# Mutating a minibinder against a Clostridium PRD domain-containing protein

The target is a PRD domain-containing protein from Clostridium.

Target sequence: MEISQRLDILLESGVITKEVYYKLIRTVDELKAKHGIEINEENGGMFITHLSAAITRMDKGEPIESLDEIIIEQVKQDKNYGEAMKIMKTLNSVIDIEFPLEEETFIVTHLCSILN

Starting binder sequence: MKSSLEKLAEAVEKTFKKALKKIKKSDRVEKLFIVEEAEVIFSFFVRKIGDDPDLRDEKRRLERLLEELKRLVQ

In silico complex, binder last:
């Protein structure tokens, strides 16, 4: 399955809006253009699904539980943390959302995995 | 005294046990998100421990919890 097909399914099923769909398409494009990261189904299907959920929660104003502090500490010590935070700034800009720490930490965990 | 990786394993296990309680009262879309989140945390944990034999039992327990989460989606 292509990433575009995953996004089409999320839109057609009503999980994401058309606005979120286009934001996620632009996110994939910006990751390639600015960070040299090519998102495909294998490395990024779960990441795209996660972003879909995170944007949806932000749109609804629904709280998410913070990750355990020990997990957060380990994420901050990851060798890819610095690069992931640079990418996080791109995500905040493209998606036009300032993700709170709880959402940011989850997104950064995904990014550390993709960058490995 | 527990190592930082042993503490991480305990934190992940606690997180997965909370996820198991939450998933039982969640709709299908929320169940899928819960499983996705557990998978990324598990992948992160596995990357941190590498081939460390001292954490083999912890890894297997986490694998079993993750498989139970996946069953509860279906």
């Amino acid at each position: 399955m292509e990433i575009s097909q995953r996004l089409d399914i999320l839109l057609e099923s009503g999980v994401i809006t058309k606005e979120v769909y286009y934001k996620l398409i632009r996110t994939v494009d910006e990751l390639k253009a600015k960070h040299g990261i090519e998102i495909n189904e294998e490395n990024g299907g779960m990441f795209i699904t996660h972003l879909s959920a995170a944007i949806t929660r932000m749109d609804k104003g629904e709280p998410i539980e913070s990750l355990d502090e020990i997990i957060i500490e380990q994420v901050k010590q990851d060798k890819n943390y610095g690069e992931a935070m640079k990418i996080m700034k791109t995500l905040n800009s493209v998606i036009d959302i300032e993700f709170p720490l709880e959402e940011e930490t989850f997104i950064v965990t995904h990014l550390c995995s993709i960058l490995n | 005294m527990k190592s930082s990786l042993e503490k991480l394993a305990e934190a992940v296990e606690k997180t997965f046990k909370k996820a198991l309680k939450k998933i039982k009262k969640s709709d299908r879309v929320e169940k899928l998100f819960i499983v996705e989140e557990a998978e990324v945390i598990f992948s992160f944990f596995v990357r941190k421990i590498g081939d460390d034999p001292d954490l083999r039992d912890e890894k297997r327990r986490l694998e079993r919890l993750l498989e139970e989460l996946k069953r509860l989606v279906q």

All structures here are predicted, and each mutation's effect is inferred from how the modelled interface is rated, not from measurement.

## V12G

V12G scores below the starting design, which remains the reference. Val12, on the binder's first helix, rests against the target's Ile71, whereas glycine hardly reaches it. The likely cost is the lost hydrophobic contact, perhaps compounded by glycine's poor helix propensity.

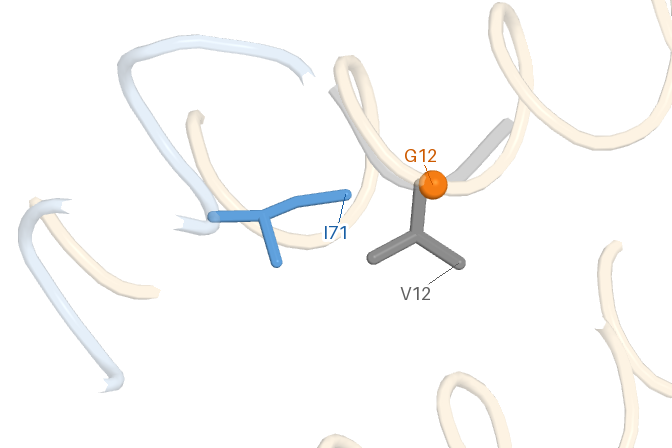
V12G beside the target's Ile71, with the old side chain in gray, the new one in orange and target residues in blue. The close-ups each come from a single predicted structure, whose polar contacts are dashed; the text goes by what most predictions agree on, which may be fewer bonds.

## E36Q

E36Q performs about as well as the reference in silico. Glu36, on the binder's second helix, touches the target's Met46 and His50 and hydrogen-bonds to His50 and His110. Glutamine gives up those bonds and lies against the target's Thr49 and His50, while the binder's Arg47 gains a hydrogen bond to the target's Asn116. Glu36 stays, though its bonds look dispensable.

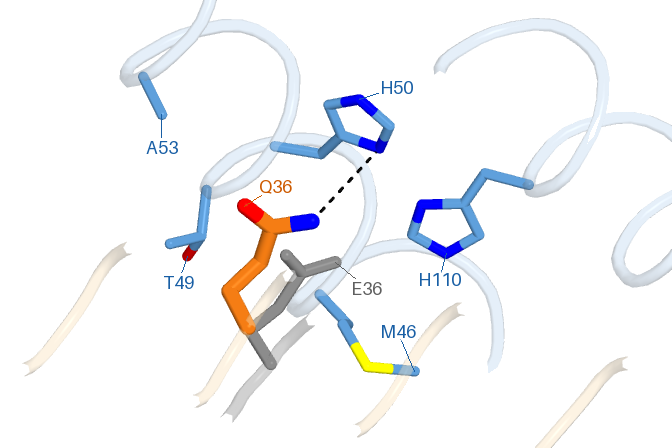
E36Q with the target's Met46, Thr49, His50, Ala53 and His110.

## F33Y

With F33Y, the result is essentially unchanged. Phe33, on the binder's second helix, covers the target's Val15, Thr49 and Ala53; tyrosine keeps Thr49 and Ala53 but loses Val15. Either ring seems to suit these small side chains, and phenylalanine is retained.

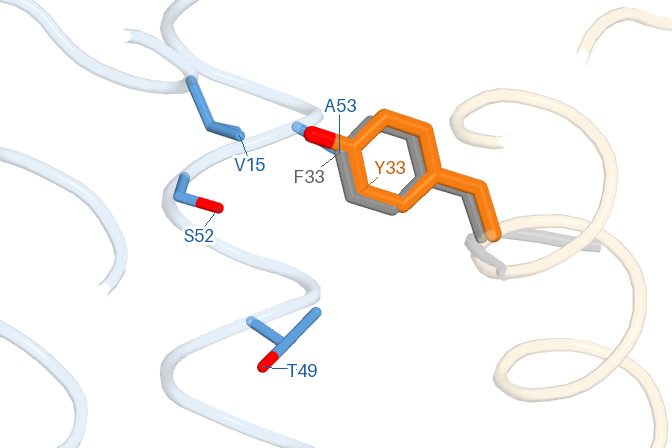
F33Y with the target's Val15, Thr49, Ser52 and Ala53.

## R47Y

The R47Y variant is level with the reference. Arg47, farther along the binder's second helix, forms a salt bridge with the target's Asp78 and touches Asn116. Tyrosine hydrogen-bonds to Asp78 and Asn80 and lies against Asp78, Cys112, Ser113 and Asn116. Elsewhere, the binder's Glu36 loses its histidine hydrogen bonds. The broader local contact brings no net gain, so Arg47 stays.

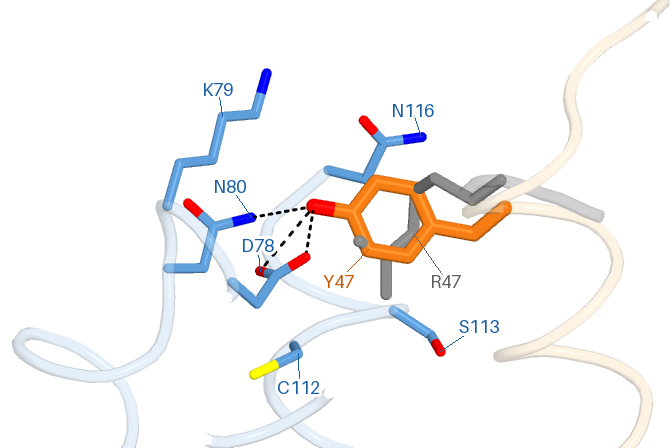
R47Y with the target's Asp78, Asn80, Cys112, Ser113 and Asn116.

## V29A

V29A makes no appreciable difference and is not kept. Val29, on the binder's second helix, only grazes the target's Val15, and alanine has no consistent partner, so there is little packing to lose. The hydrogen bonds from the binder's Glu36 disappear here too, while its Lys18 gains a salt bridge to the target's Glu65.

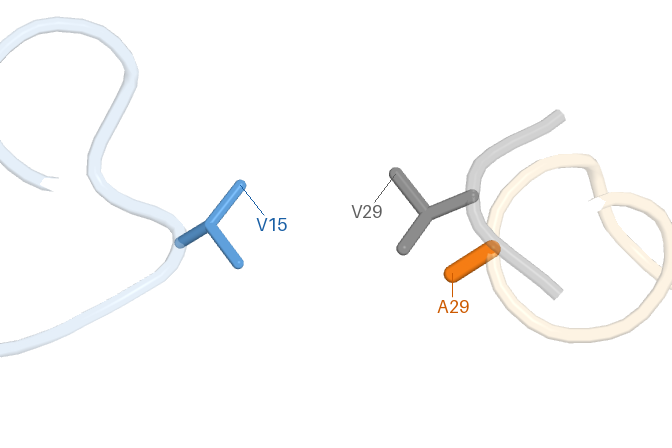
V29A near the target's Val15.

## I41F

I41F underperforms the reference in silico by a wide margin. Ile41, on the binder's second helix, sits against the target's Leu67 and Phe106. Phenylalanine keeps both and adds Ile71, but the binder's Val40 loses Phe106 and its Glu36 loses Met46. The binder's Glu30 also comes near the target's like-charged Glu62. Although the site is hydrophobic, the ring is probably too bulky to let its neighbours seat properly. Ile41 stays.

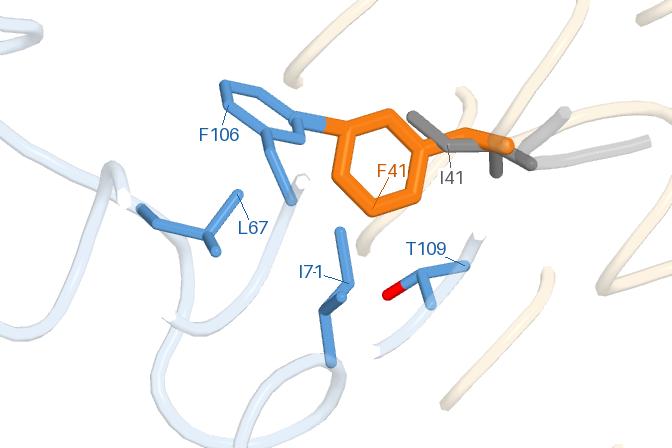
I41F with the target's Leu67, Ile71, Phe106 and Thr109.

## K48R

For K48R, the outcome matches the reference. Lys48, on the binder's second helix, pairs with the target's Asp78, while arginine instead hydrogen-bonds to Gln74 and touches Gln77. The binder's Lys18 again finds the target's Glu65. One polar arrangement appears as good as the other, and lysine remains.

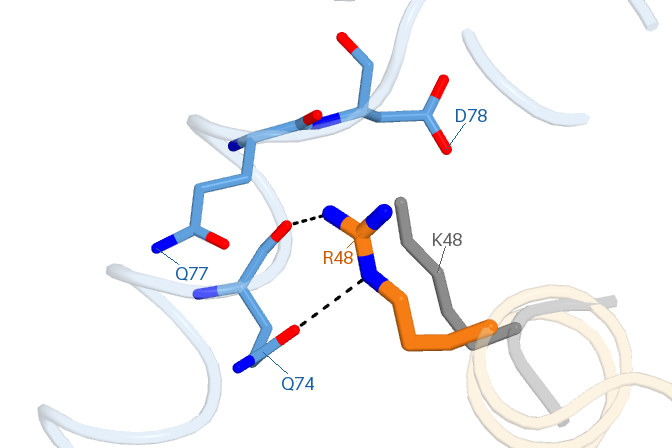
K48R with the target's Gln74, Gln77 and Asp78.

## E37R

E37R outperforms the reference in silico and replaces it. Glu37, on the binder's second helix, contacts the target's His50 and Phe106 and forms a salt bridge with Arg57. Arginine keeps His50 and Phe106 and reaches Ile64, but puts a positive charge near Arg57. Elsewhere, the binder's Glu36 and Glu39 lose the target's Met46, and its Ile41 loses Leu67.

Charge alone would argue against this mutation. Arginine's long aliphatic stem may cover the hydrophobic surface better, though the contacts do not fully explain the gain.

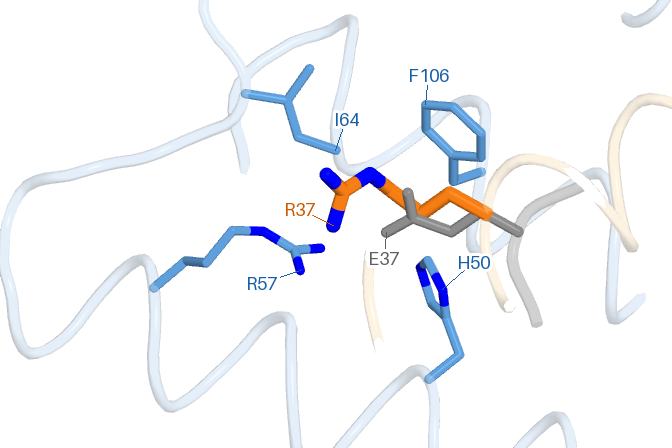
E37R with the target's His50, Arg57, Ile64 and Phe106.

## I41V

I41V scores on a par with the new reference, which carries Arg37. The binder's Ile41 now leans only on the target's Phe106, and the shorter valine just brushes Leu67, Ile71 and Phe106. Taken with I41F, this suggests that the site tolerates a little spare room far better than extra bulk. Isoleucine is retained.

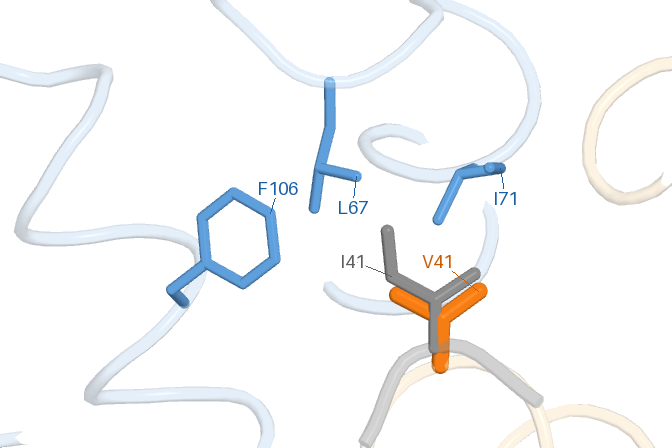
I41V with the target's Leu67, Ile71 and Phe106.

## K14R

K14R neither helps nor hurts noticeably. Lys14, on the binder's first helix, makes a salt bridge to the target's Asp68, and arginine makes the same one, as expected of a swap that preserves charge. The binder's Glu36 regains the target's Met46 without evident benefit, and Lys14 stays.

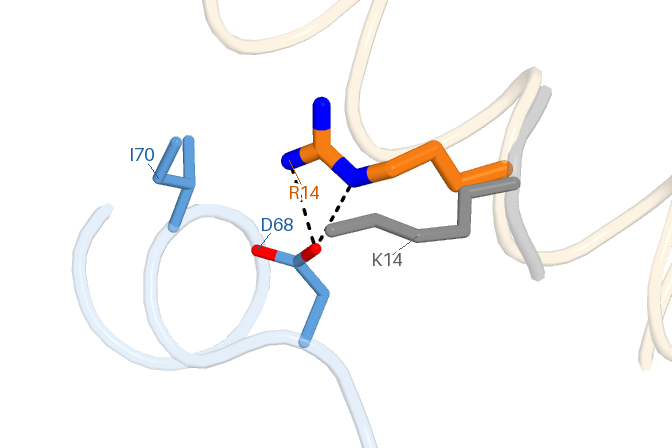
K14R with the target's Asp68 and Ile70.

## V29R

The V29R variant comes out about even with the reference. Where the binder's Val29 skims the target's Val15, arginine makes fuller contact, but it also approaches the target's positively charged Lys60. The packing and the repulsion may cancel, or both may be minor. Valine is kept.

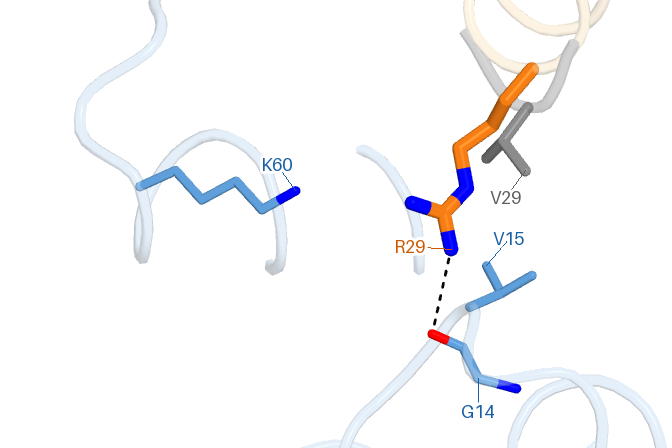
V29R with the target's Gly14, Val15 and Lys60.

## F44E

F44E scores far below the reference. Phe44, on the binder's second helix, spreads across the target's Gln74, Val75 and Thr109. Glutamate holds on to Thr109 alone and brings a negative charge close to Asp78. The binder's Arg47 and Lys48 pick up contacts with the target's Ser113 and Gln74, respectively, while its Lys14 loses the bridge to Asp68. Lost aromatic packing and added repulsion probably both contribute, though this variant cannot separate them. Phe44 stays.

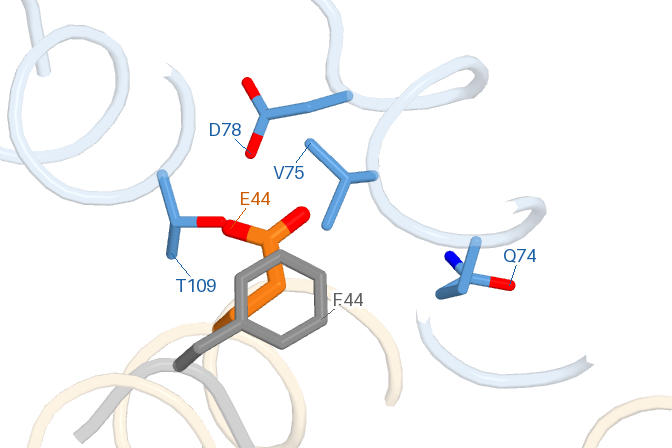
F44E with the target's Gln74, Val75, Asp78 and Thr109.

## R47E

R47E leaves the result much as it was. The binder's Arg47 bridges to the target's Asp78; glutamate turns that into a like-charge approach and hydrogen-bonds to Asn116. The binder's Lys14 again loses the target's Asp68. With tyrosine and glutamate both tolerated, the salt bridge at position 47 seems to contribute little. Arginine is retained.

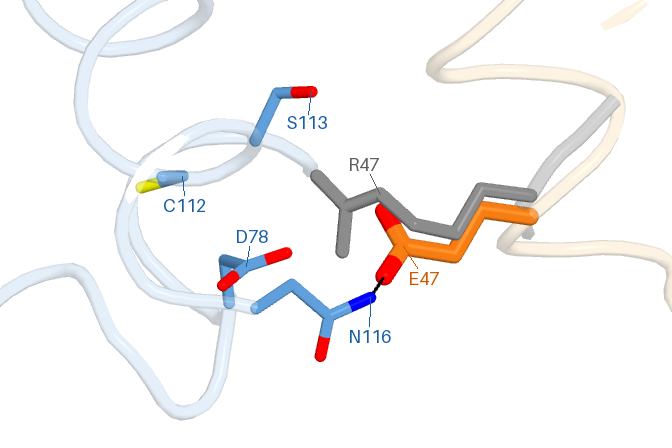
R47E with the target's Asp78, Cys112, Ser113 and Asn116.

## K14Y

With K14Y, the design holds level in silico. The salt bridge from the binder's Lys14 to the target's Asp68 gives way to a glancing contact from tyrosine. Since lysine, arginine and tyrosine perform alike, this ion pair also appears optional, and the reference is unchanged.

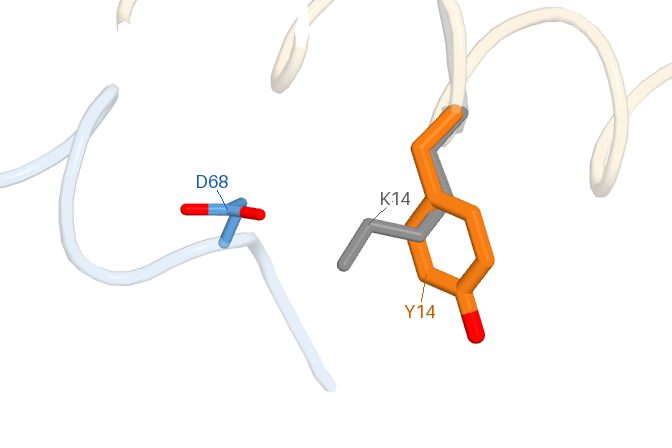
K14Y beside the target's Asp68.

## F33A

F33A underperforms the reference in silico. Removing the binder's ring gives up the contacts with the target's Val15, Thr49 and Ala53, leaving alanine only faintly in touch with Arg57. The binder's Ile41 recovers the target's Leu67, evidently without making up the loss. Given that tyrosine is tolerated, position 33 probably needs a large side chain over Thr49 and Ala53. Phe33 stays.

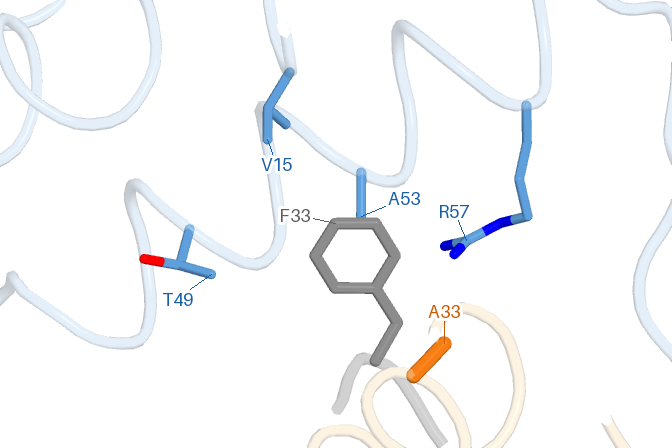
F33A with the target's Val15, Thr49, Ala53 and Arg57.

## V40I

V40I scores above the reference and is carried forward alongside Arg37. Val40, on the binder's second helix, nestles against the target's Phe106, Thr109 and His110, and isoleucine has exactly the same partners. The contacts therefore do not explain the gain by themselves. Plausibly, the extra carbon fills the same space more snugly while keeping the branched, hydrophobic character.

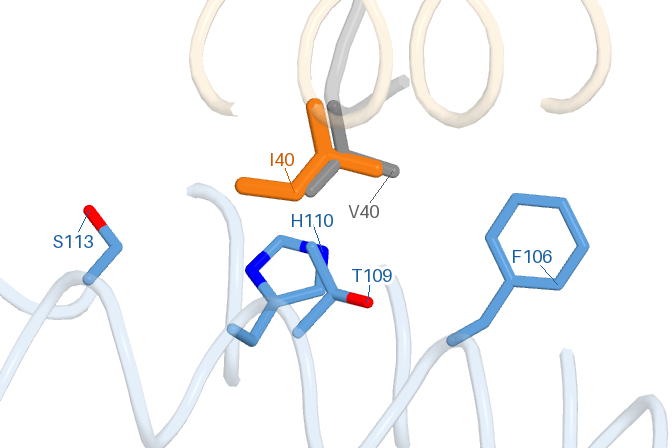
V40I with the target's Phe106, Thr109, His110 and Ser113.

## V29R with Arg37 and Ile40

In this background, V29R scores below the reference, so valine stays. The binder's Val29 now has no stable target contact, and arginine comes near the target's Lys60 without the Val15 contact it made earlier. The binder's Glu36 loses its hydrogen bond to the target's His110, while Ile40 gains His50 and Ile41 gains Leu67. Repulsion with no packing to offset it could explain why a previously neutral mutation now carries a cost.

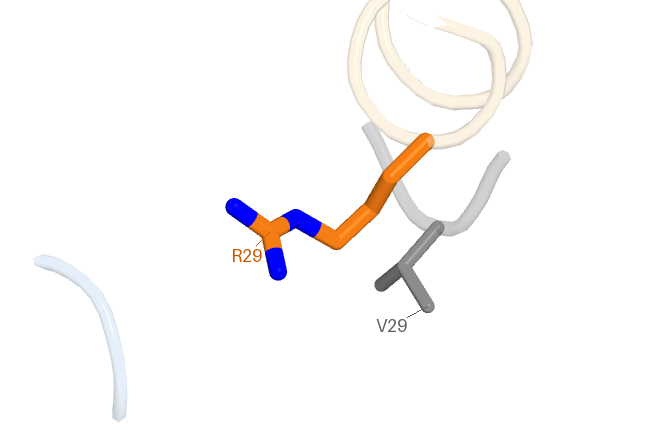
V29R on the binder, with no target residue near enough to be drawn.

## The resulting design

The best design overall is E37R/V40I, which outperforms the start in silico and has a confidently predicted interface.

Final binder sequence: MKSSLEKLAEAVEKTFKKALKKIKKSDRVEKLFIVERAEIIFSFFVRKIGDDPDLRDEKRRLERLLEELKRLVQ

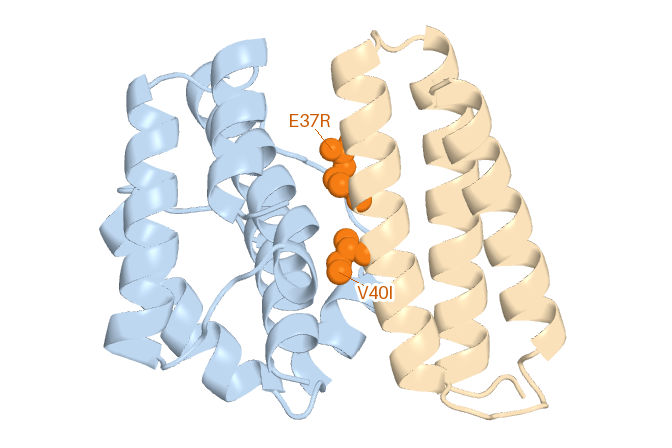
The whole final complex, with the target in pale blue, the binder in pale orange and the side chains that differ from the start as orange spheres.

## What this target wants from a binder

The predictions favor well-fitted, largely hydrophobic packing from the binder's second helix. Position 33 suits an aromatic ring, phenylalanine or tyrosine, over the target's Thr49 and Ala53. Position 37 does better with arginine than glutamate against His50, Ile64 and Phe106, despite the nearby Arg57. Position 40 prefers isoleucine to valine against Phe106, Thr109 and His110. Position 41 takes isoleucine or valine beside Phe106, and position 44 is well served by phenylalanine across Gln74, Val75 and Thr109.

On the binder's first helix, Val12 supplies a useful hydrophobic contact with the target's Ile71. The binder's Leu8 and Ala11 also meet the target around Ile70 and Ile71, but are not varied here.

The polar contacts at binder positions 14, 36, 47 and 48 are forgiving in the models, with each position accepting a substitution that removes its original salt bridge or hydrogen bonds. The changes to avoid, as predicted, are glycine at 12, alanine at 33, a bulky ring at 41, an acid in place of the ring at 44 and, once Arg37 and Ile40 are both present, arginine at 29 near the target's Lys60.